# Mutations in a minibinder against a tail assembly chaperone

The target is a tail assembly chaperone from *Candidatus* Desulfatibia profunda.

Target sequence: MDIETISELIAEGALFDSRGFSIVKVTKDGISQSKKLPIKSTGVAEFQEKLSGKAPKPPRTFERIKKDSDEGRKMGLKHDQMMTVFDVTDDEYVNALEKHTQEFLWQIAIFALDLKWKKADGNEAKTFDEKKEVLKSNGITGHHIDKIYNDVILLTQFAEDRQDFLSKNS

Starting binder sequence: SADVKFSLVVNKFIAEKLSASYKSIAEKEEVLPEARKVFQQAAKDAGLPEEKAKRVIEVLLPAFKPEIMMTN

The predicted pose of the binder on its target:
Amino acid sequence: MDIETISELIAEGALFDSRGFSIVKVTKDGISQSKKLPIKSTGVAEFQEKLSGKAPKPPRTFERIKKDSDEGRKMGLKHDQMMTVFDVTDDEYVNALEKHTQEFLWQIAIFALDLKWKKADGNEAKTFDEKKEVLKSNGITGHHIDKIYNDVILLTQFAEDRQDFLSKNS
Amino acid sequence: SADVKFSLVVNKFIAEKLSASYKSIAEKEEVLPEARKVFQQAAKDAGLPEEKAKRVIEVLLPAFKPEIMMTN
């Protein structure tokens, strides 16, 4: 794959009402450039909802809370009580949640990037993993993904607001 | 235990904030600074080891956004 990867794709994605751009500074082969990446809002909210449904859940535990403990006094307990506690400190949960959150941002960003995806061998990148590798090979890192994700969220809300605004001002 | 003390505070905060209706971008953005303060204080009060508290809070805050974590 040569120099036409992201740059060529940006030019083609710029032209629709539900479209915008995310500007990121990338370094490739020691050279730093600002890139204007086309993004879309179409279908993002629905896709986001599907991904949110896959969020890990903390393990459920049952704990005896004494009425005269700090916790019991803060709750105003009149007697010792068994309570359900969702353990957000559990290592397996914390690791799974970190992975979910990392994948969530990448999934949304890749879904919304309005690119013609080409691998280094010139063939189309079709899967999430292939597209993620295309971005990484072009110097896109997690902080770029954070930026792209935030711009996608803003575009999605702005497109809905603009549609409502145009309706009211016509 | 420290885990239980911390988790009780986080459980309550999530239940209260994730059931709330958000009306603006500004309102959503203020939830994260509030959550950081609450979780940091809860970890200190619970006596959670400093490195564990830092790890857990760093993971929870990005995922706390309503669009990432579905309410149960």

All structures and binding changes described here are computational predictions, not experimental observations.

## Contacts along the binder's helices

The first mutant is p.Asn11Ser + p.Lys23Asp. Binder Asn11 packs against target Phe86 and hydrogen-bonds to its backbone; Lys23 has no stable contact. Predicted binding is improved, and this mutant becomes the reference. Ser11 only grazes the target and Asp23 stays free, but the binder shifts, bringing Val4 against target Val85 and Ile25 against target Leu154 while loosening Glu67 and Ile68. The repositioning may explain the gain.

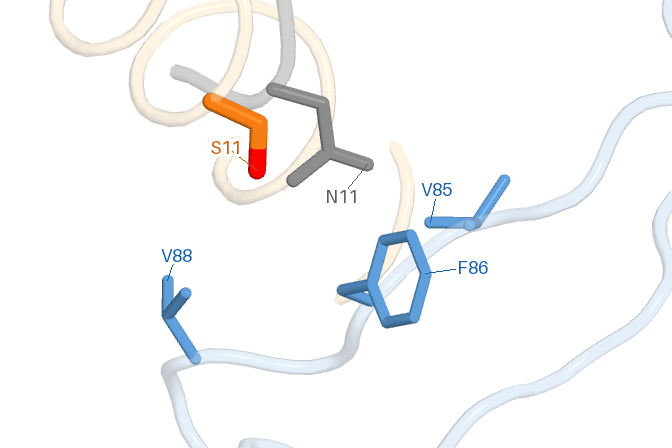
p.Asn11Ser (old side chain gray, new orange) beside target Val85, Phe86 and Val88 (blue). Only one of the repeated predictions is pictured each time, with dashes for its possible hydrogen bonds; the discussion ignores those that don't recur across predictions.

In p.Pro66Ala + p.Thr71Val, the original proline rests on target Phe104 and the threonine has no steady partner. This better predicted binder becomes the reference. Ala66 retains Phe104, Val71 brushes target Gln157, and binder Ile25 gains target Ile153. Removing proline may relax helix 3, although neither mutation is tested alone.

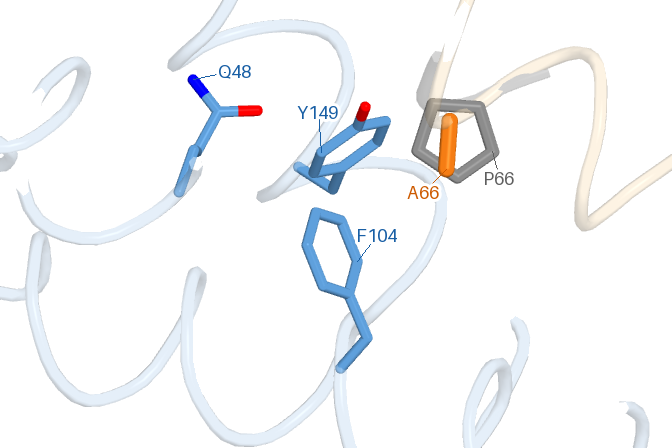
p.Pro66Ala with target Gln48, Phe104 and Tyr149.

The mutant p.Phe6Trp + p.Arg55His replaces a ring lying on target Val88 and Thr89, and an arginine that packs on target Val94, hydrogen-bonds to Asn95 and forms a salt bridge with Glu98. Predicted binding is unchanged. Trp6 keeps both contacts while His55 scarcely reaches its partners, suggesting that the salt bridge is dispensable here.

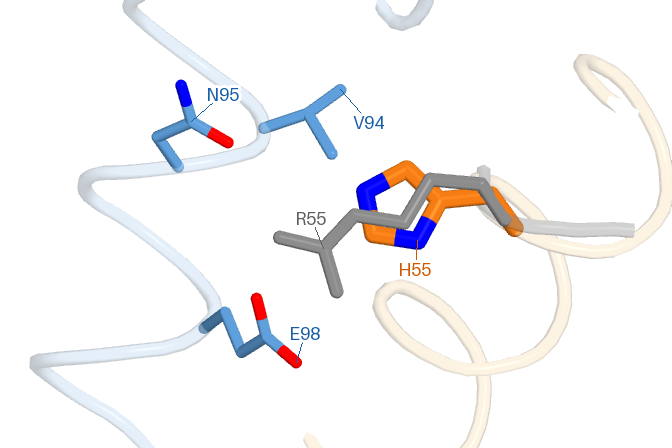
p.Arg55His with target Val94, Asn95 and Glu98.

Binder Leu8 touches target Glu71 and Val85, and Ala66 touches target Phe104. With p.Leu8Met + p.Ala66Gln, performance in silico is level with the reference. Met8 adds target Ile65 and Gln66 bonds to the backbone of target Thr101, but ordering these flexible side chains may offset the benefit.

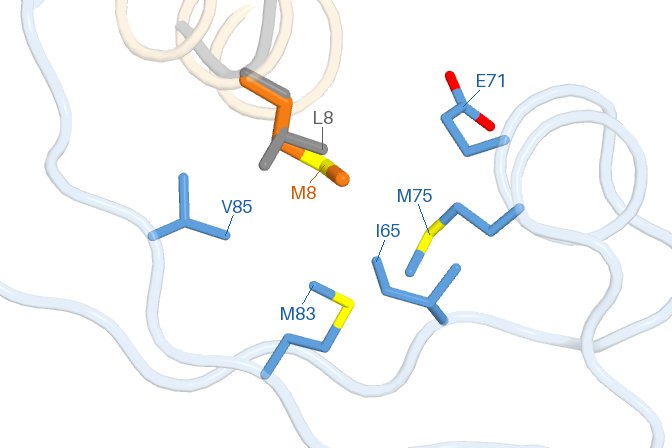
p.Leu8Met with target Ile65, Glu71, Met75 and Val85.

Next, p.Ile25Val + p.Ala66Val alters the Phe104 contact and a helix 2 residue lying against target Ile153, Leu154, Gln157, Phe158 and Asp161. The mutant outperforms the reference in silico and replaces it. Both valines keep their predecessors' partners, so the contacts leave the gain unexplained; a closer hydrophobic fit is one possibility.

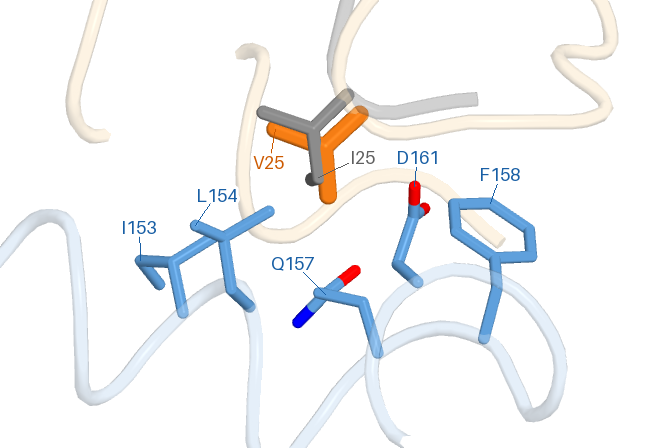
p.Ile25Val with target Ile153, Leu154, Gln157, Phe158 and Asp161.

## Around the target's Val85–Thr89 segment

In p.Val10Ala + p.Val56Leu, the original valines skim target Val88 and pack against target Thr89, respectively. Predicted binding stays the same, and the reference stands. Both contacts persist, though binder Lys52 leaves Thr89; these positions apparently tolerate modest size changes.

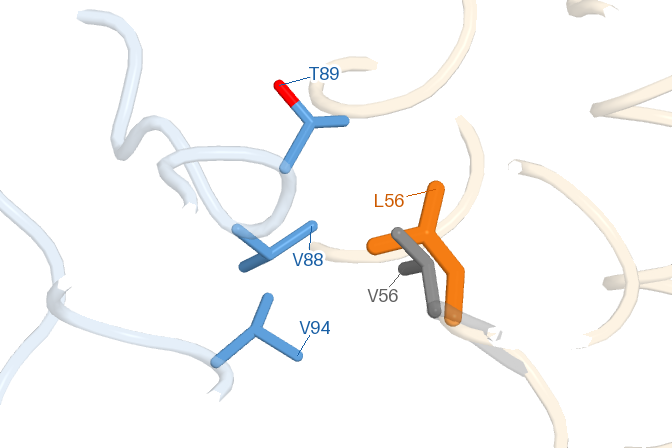
p.Val56Leu with target Val88, Thr89 and Val94.

The mutant p.Lys5Gln + p.Lys52Gln neutralizes lysines resting on target Glu71 and Thr89. It is an equivalent predicted binder. Gln5 keeps Glu71, while Gln52 largely withdraws from Thr89. Neither lysine forms a salt bridge in the reference, which may explain why their charges are expendable.

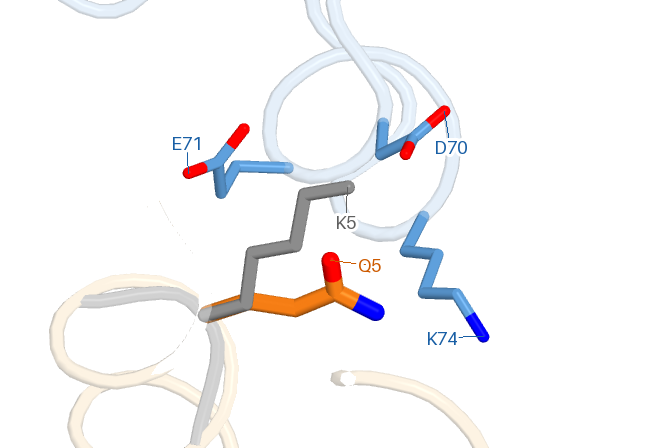
p.Lys5Gln with target Asp70, Glu71 and Lys74.

Binder Asp3 hydrogen-bonds to target Thr89 but sits near the like-charged Asp87, and Ser11 grazes target Phe86 and Val88. The combination p.Asp3Pro + p.Ser11Asn leaves predicted binding unchanged. Pro3 sheds both the repulsion and the hydrogen bond, while Asn11 regains its bond to the Phe86 backbone. Serine therefore seems inessential at position 11.

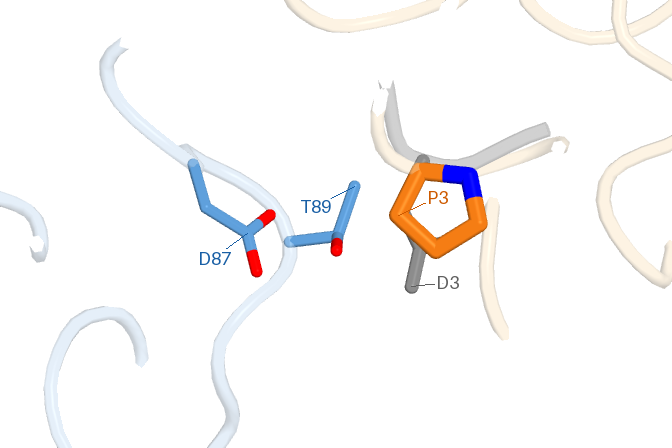
p.Asp3Pro with target Asp87 and Thr89.

With p.Phe6Ile + p.Tyr22Phe, the residues replaced are the ring on target Val88 and Thr89 and a loop tyrosine brushing target Phe158. The mutant matches the reference in silico. Phe22 stays peripheral and Ile6 hardly reaches Thr89. Compensation may come from binder Val10 packing on Val88 and Lys52 forming a salt bridge with target Asp91.

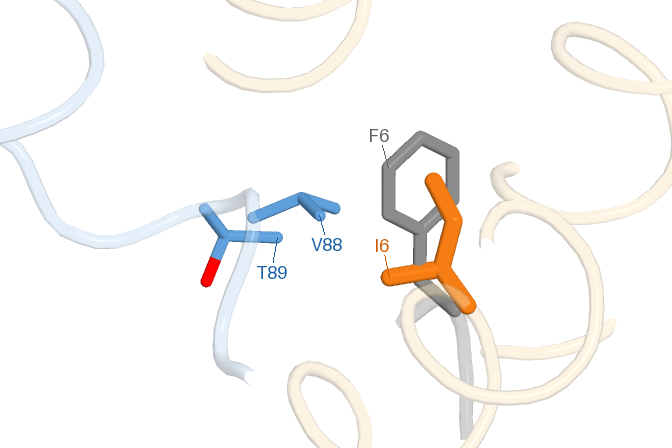
p.Phe6Ile with target Val88 and Thr89.

The pair p.Asp3Asn + p.Lys12Ser changes the aspartate beside target Asp87 and Thr89 and a lysine without stable contacts. Predicted binding is unaffected. Asn3 preserves the Thr89 hydrogen bond without the charge and Ser12 remains free, so the repulsion probably costs little.

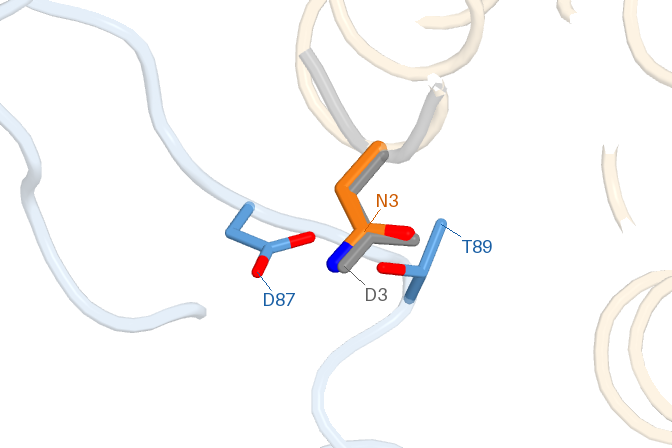
p.Asp3Asn with target Asp87 and Thr89.

Binder Ser11 lies at the fringe of target Phe86 and Val88, and Asp23 at that of target Phe158. The mutant p.Ser11Val + p.Asp23Arg is neither a better nor a poorer predicted binder. Val11 packs on Phe86 and Arg23 remains marginal, consistent with permissive positions at the rim.

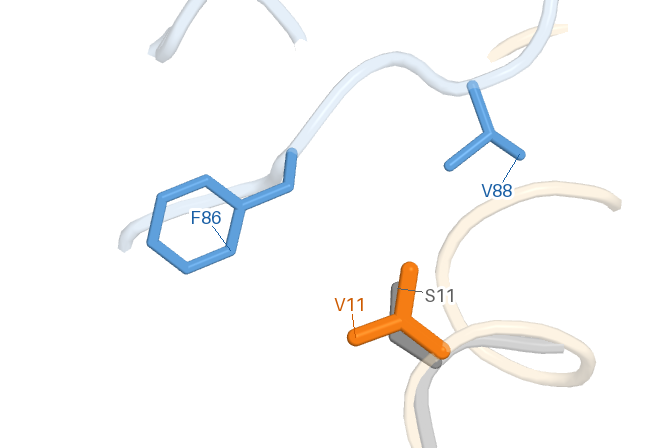
p.Ser11Val with target Phe86 and Val88.

In p.Ser7Asn + p.Glu67Lys, both original residues make hydrogen bonds, to the target's Val88 backbone and Ser52, respectively. Predicted binding holds steady. Both bonds survive, and Asn7 adds one to target Asp87. Binder Val4 and Leu8 lose target Val85, however, perhaps cancelling the benefit.

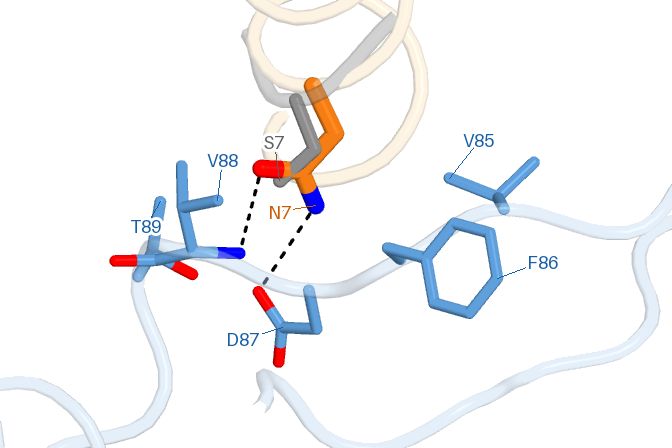
p.Ser7Asn with target Val85, Phe86, Asp87 and Val88.

The mutant p.Asp3Leu + p.Leu60Val replaces the aspartate bonded to target Thr89 and a leucine touching target Val88. It performs like the reference in silico. Leu3 leans on target Asp87, while Val60 loses Val88 and only skims target Leu97, suggesting that neither original contact is critical.

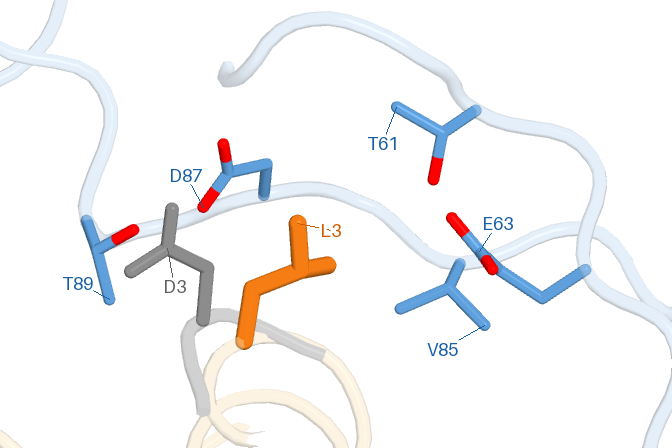
p.Asp3Leu with target Glu63, Val85, Asp87 and Thr89.

## Helix 3 and the facing target surface

Binder Leu60 contacts target Val88, and Lys65 hydrogen-bonds to target Asn150. After p.Leu60Phe + p.Lys65Arg, predicted binding is unchanged. Arg65 keeps the bond and Phe60 extends to target Tyr93 and Leu97. There appears to be room for a ring, but no evident reward.

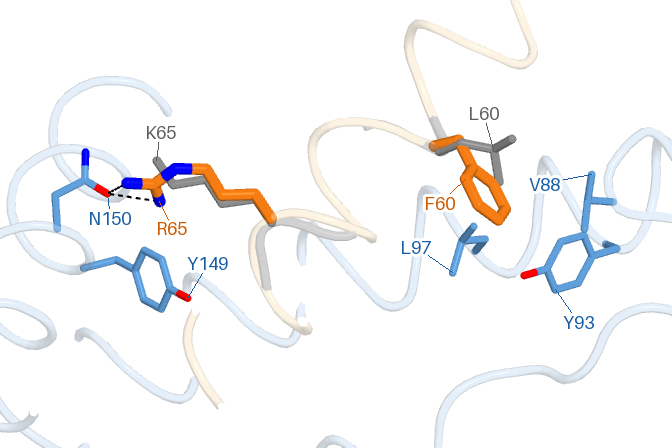
p.Leu60Phe + p.Lys65Arg with target Val88, Tyr93, Leu97, Tyr149 and Asn150.

The mutations p.Phe6Gln + p.Arg55Ser place polar, uncharged residues where the binder meets target Val88 and Thr89, and target Val94, Asn95 and Glu98. Predicted binding is reduced, so the reference is retained. Neither new residue holds a contact, and binder Asp3 also loses Thr89. Since weakening either site was tolerated earlier, losing both may be the cause, though the individual effects are unresolved.

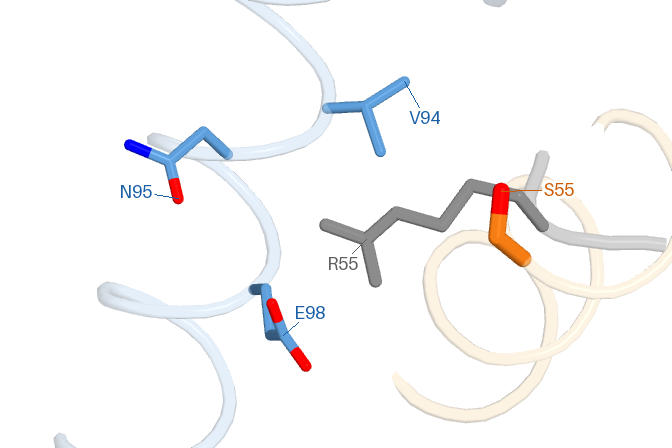
p.Arg55Ser with target Val94, Asn95 and Glu98.

In p.Arg55Lys + p.Glu67Ala, the same arginine is replaced along with the glutamate bonded to target Ser52. The result is a comparable predicted binder. Lys55 retains target Val94 and the Glu98 salt bridge, as suits another long cation. Ala67 makes no contact, implying that the Ser52 bond contributes little.

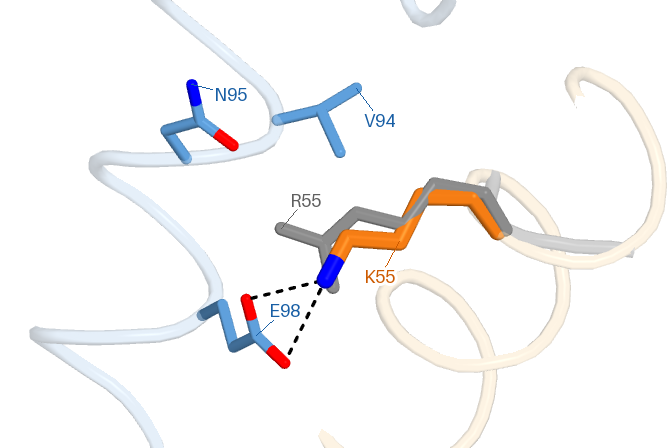
p.Arg55Lys with target Val94, Asn95 and Glu98.

Binder Asp23 brushes target Phe158, while Val59 nestles among target Val94, Leu97 and Glu98. The mutant p.Asp23Ile + p.Val59Trp underperforms in silico and is set aside. Ile23 skims target Gln157; Trp59 gives up Leu97 and reaches target Thr101 and Gln102. Binder Val25 also loses target Ile153, Phe158 and its backbone bond to Asp161. The bulky ring may lever the binder away, although Ile23 could itself disturb nearby Val25.

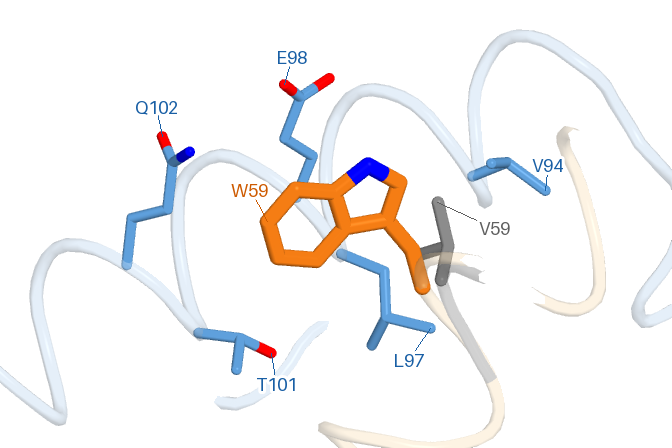
p.Val59Trp with target Val94, Leu97, Glu98, Thr101 and Gln102.

The mutant p.Leu60Ile + p.Val66Ile alters the residues on target Val88 and Phe104. Predicted binding is unchanged. Ile60 keeps Val88, and Ile66 adds target Thr101 and Leu105, suggesting that extra bulk fits here without helping.

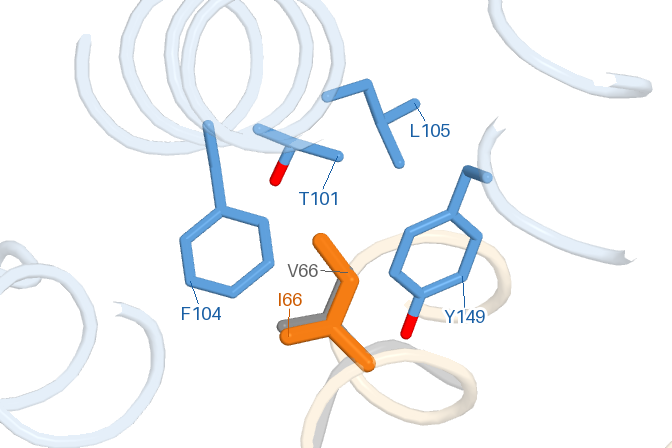
p.Val66Ile with target Thr101, Phe104, Leu105 and Tyr149.

## The interface as a whole

The best design is the reference carrying p.Asn11Ser + p.Lys23Asp + p.Ile25Val + p.Pro66Val + p.Thr71Val. It is a far better predicted binder than the starting design, and its interface is modelled with confidence.

Final binder sequence: SADVKFSLVVSKFIAEKLSASYDSVAEKEEVLPEARKVFQQAAKDAGLPEEKAKRVIEVLLPAFKVEIMMVN

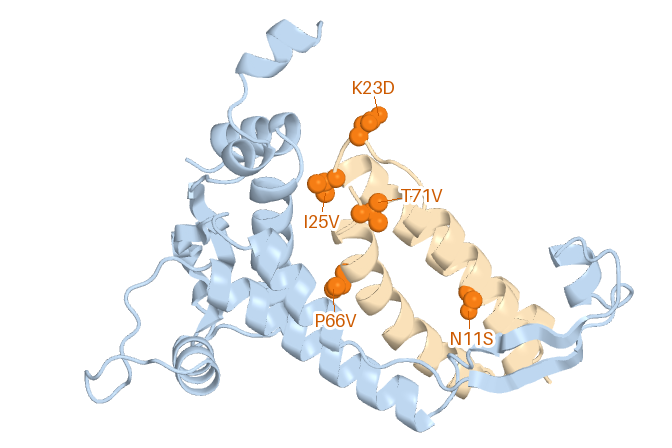
The final complex, with the target pale blue, the binder pale orange and side chains that differ from the start as orange spheres.

The predictions favor compact hydrophobic side chains at three binder positions: Val25 against the target's Ile153–Asp161 stretch, Val59 among target Val94, Leu97 and Glu98, and Val66 on target Phe104, where isoleucine also fits. Helix 1 covers target Val85–Thr89, with a hydrophobic residue at position 6 and a hydrogen-bonding one at position 7. Arginine or lysine at position 55 complements target Glu98, although histidine is tolerated alongside Trp6. Binder positions 3, 11, 60 and 67 accept varied side chains.

The predictions argue against stripping the contacts from positions 6 and 55 together, and against tryptophan at 59 combined with isoleucine at 23. Added contacts or charge changes at the rim bring no dependable predicted gain. Because every mutant carries a pair of mutations, these preferences for individual positions remain inferences.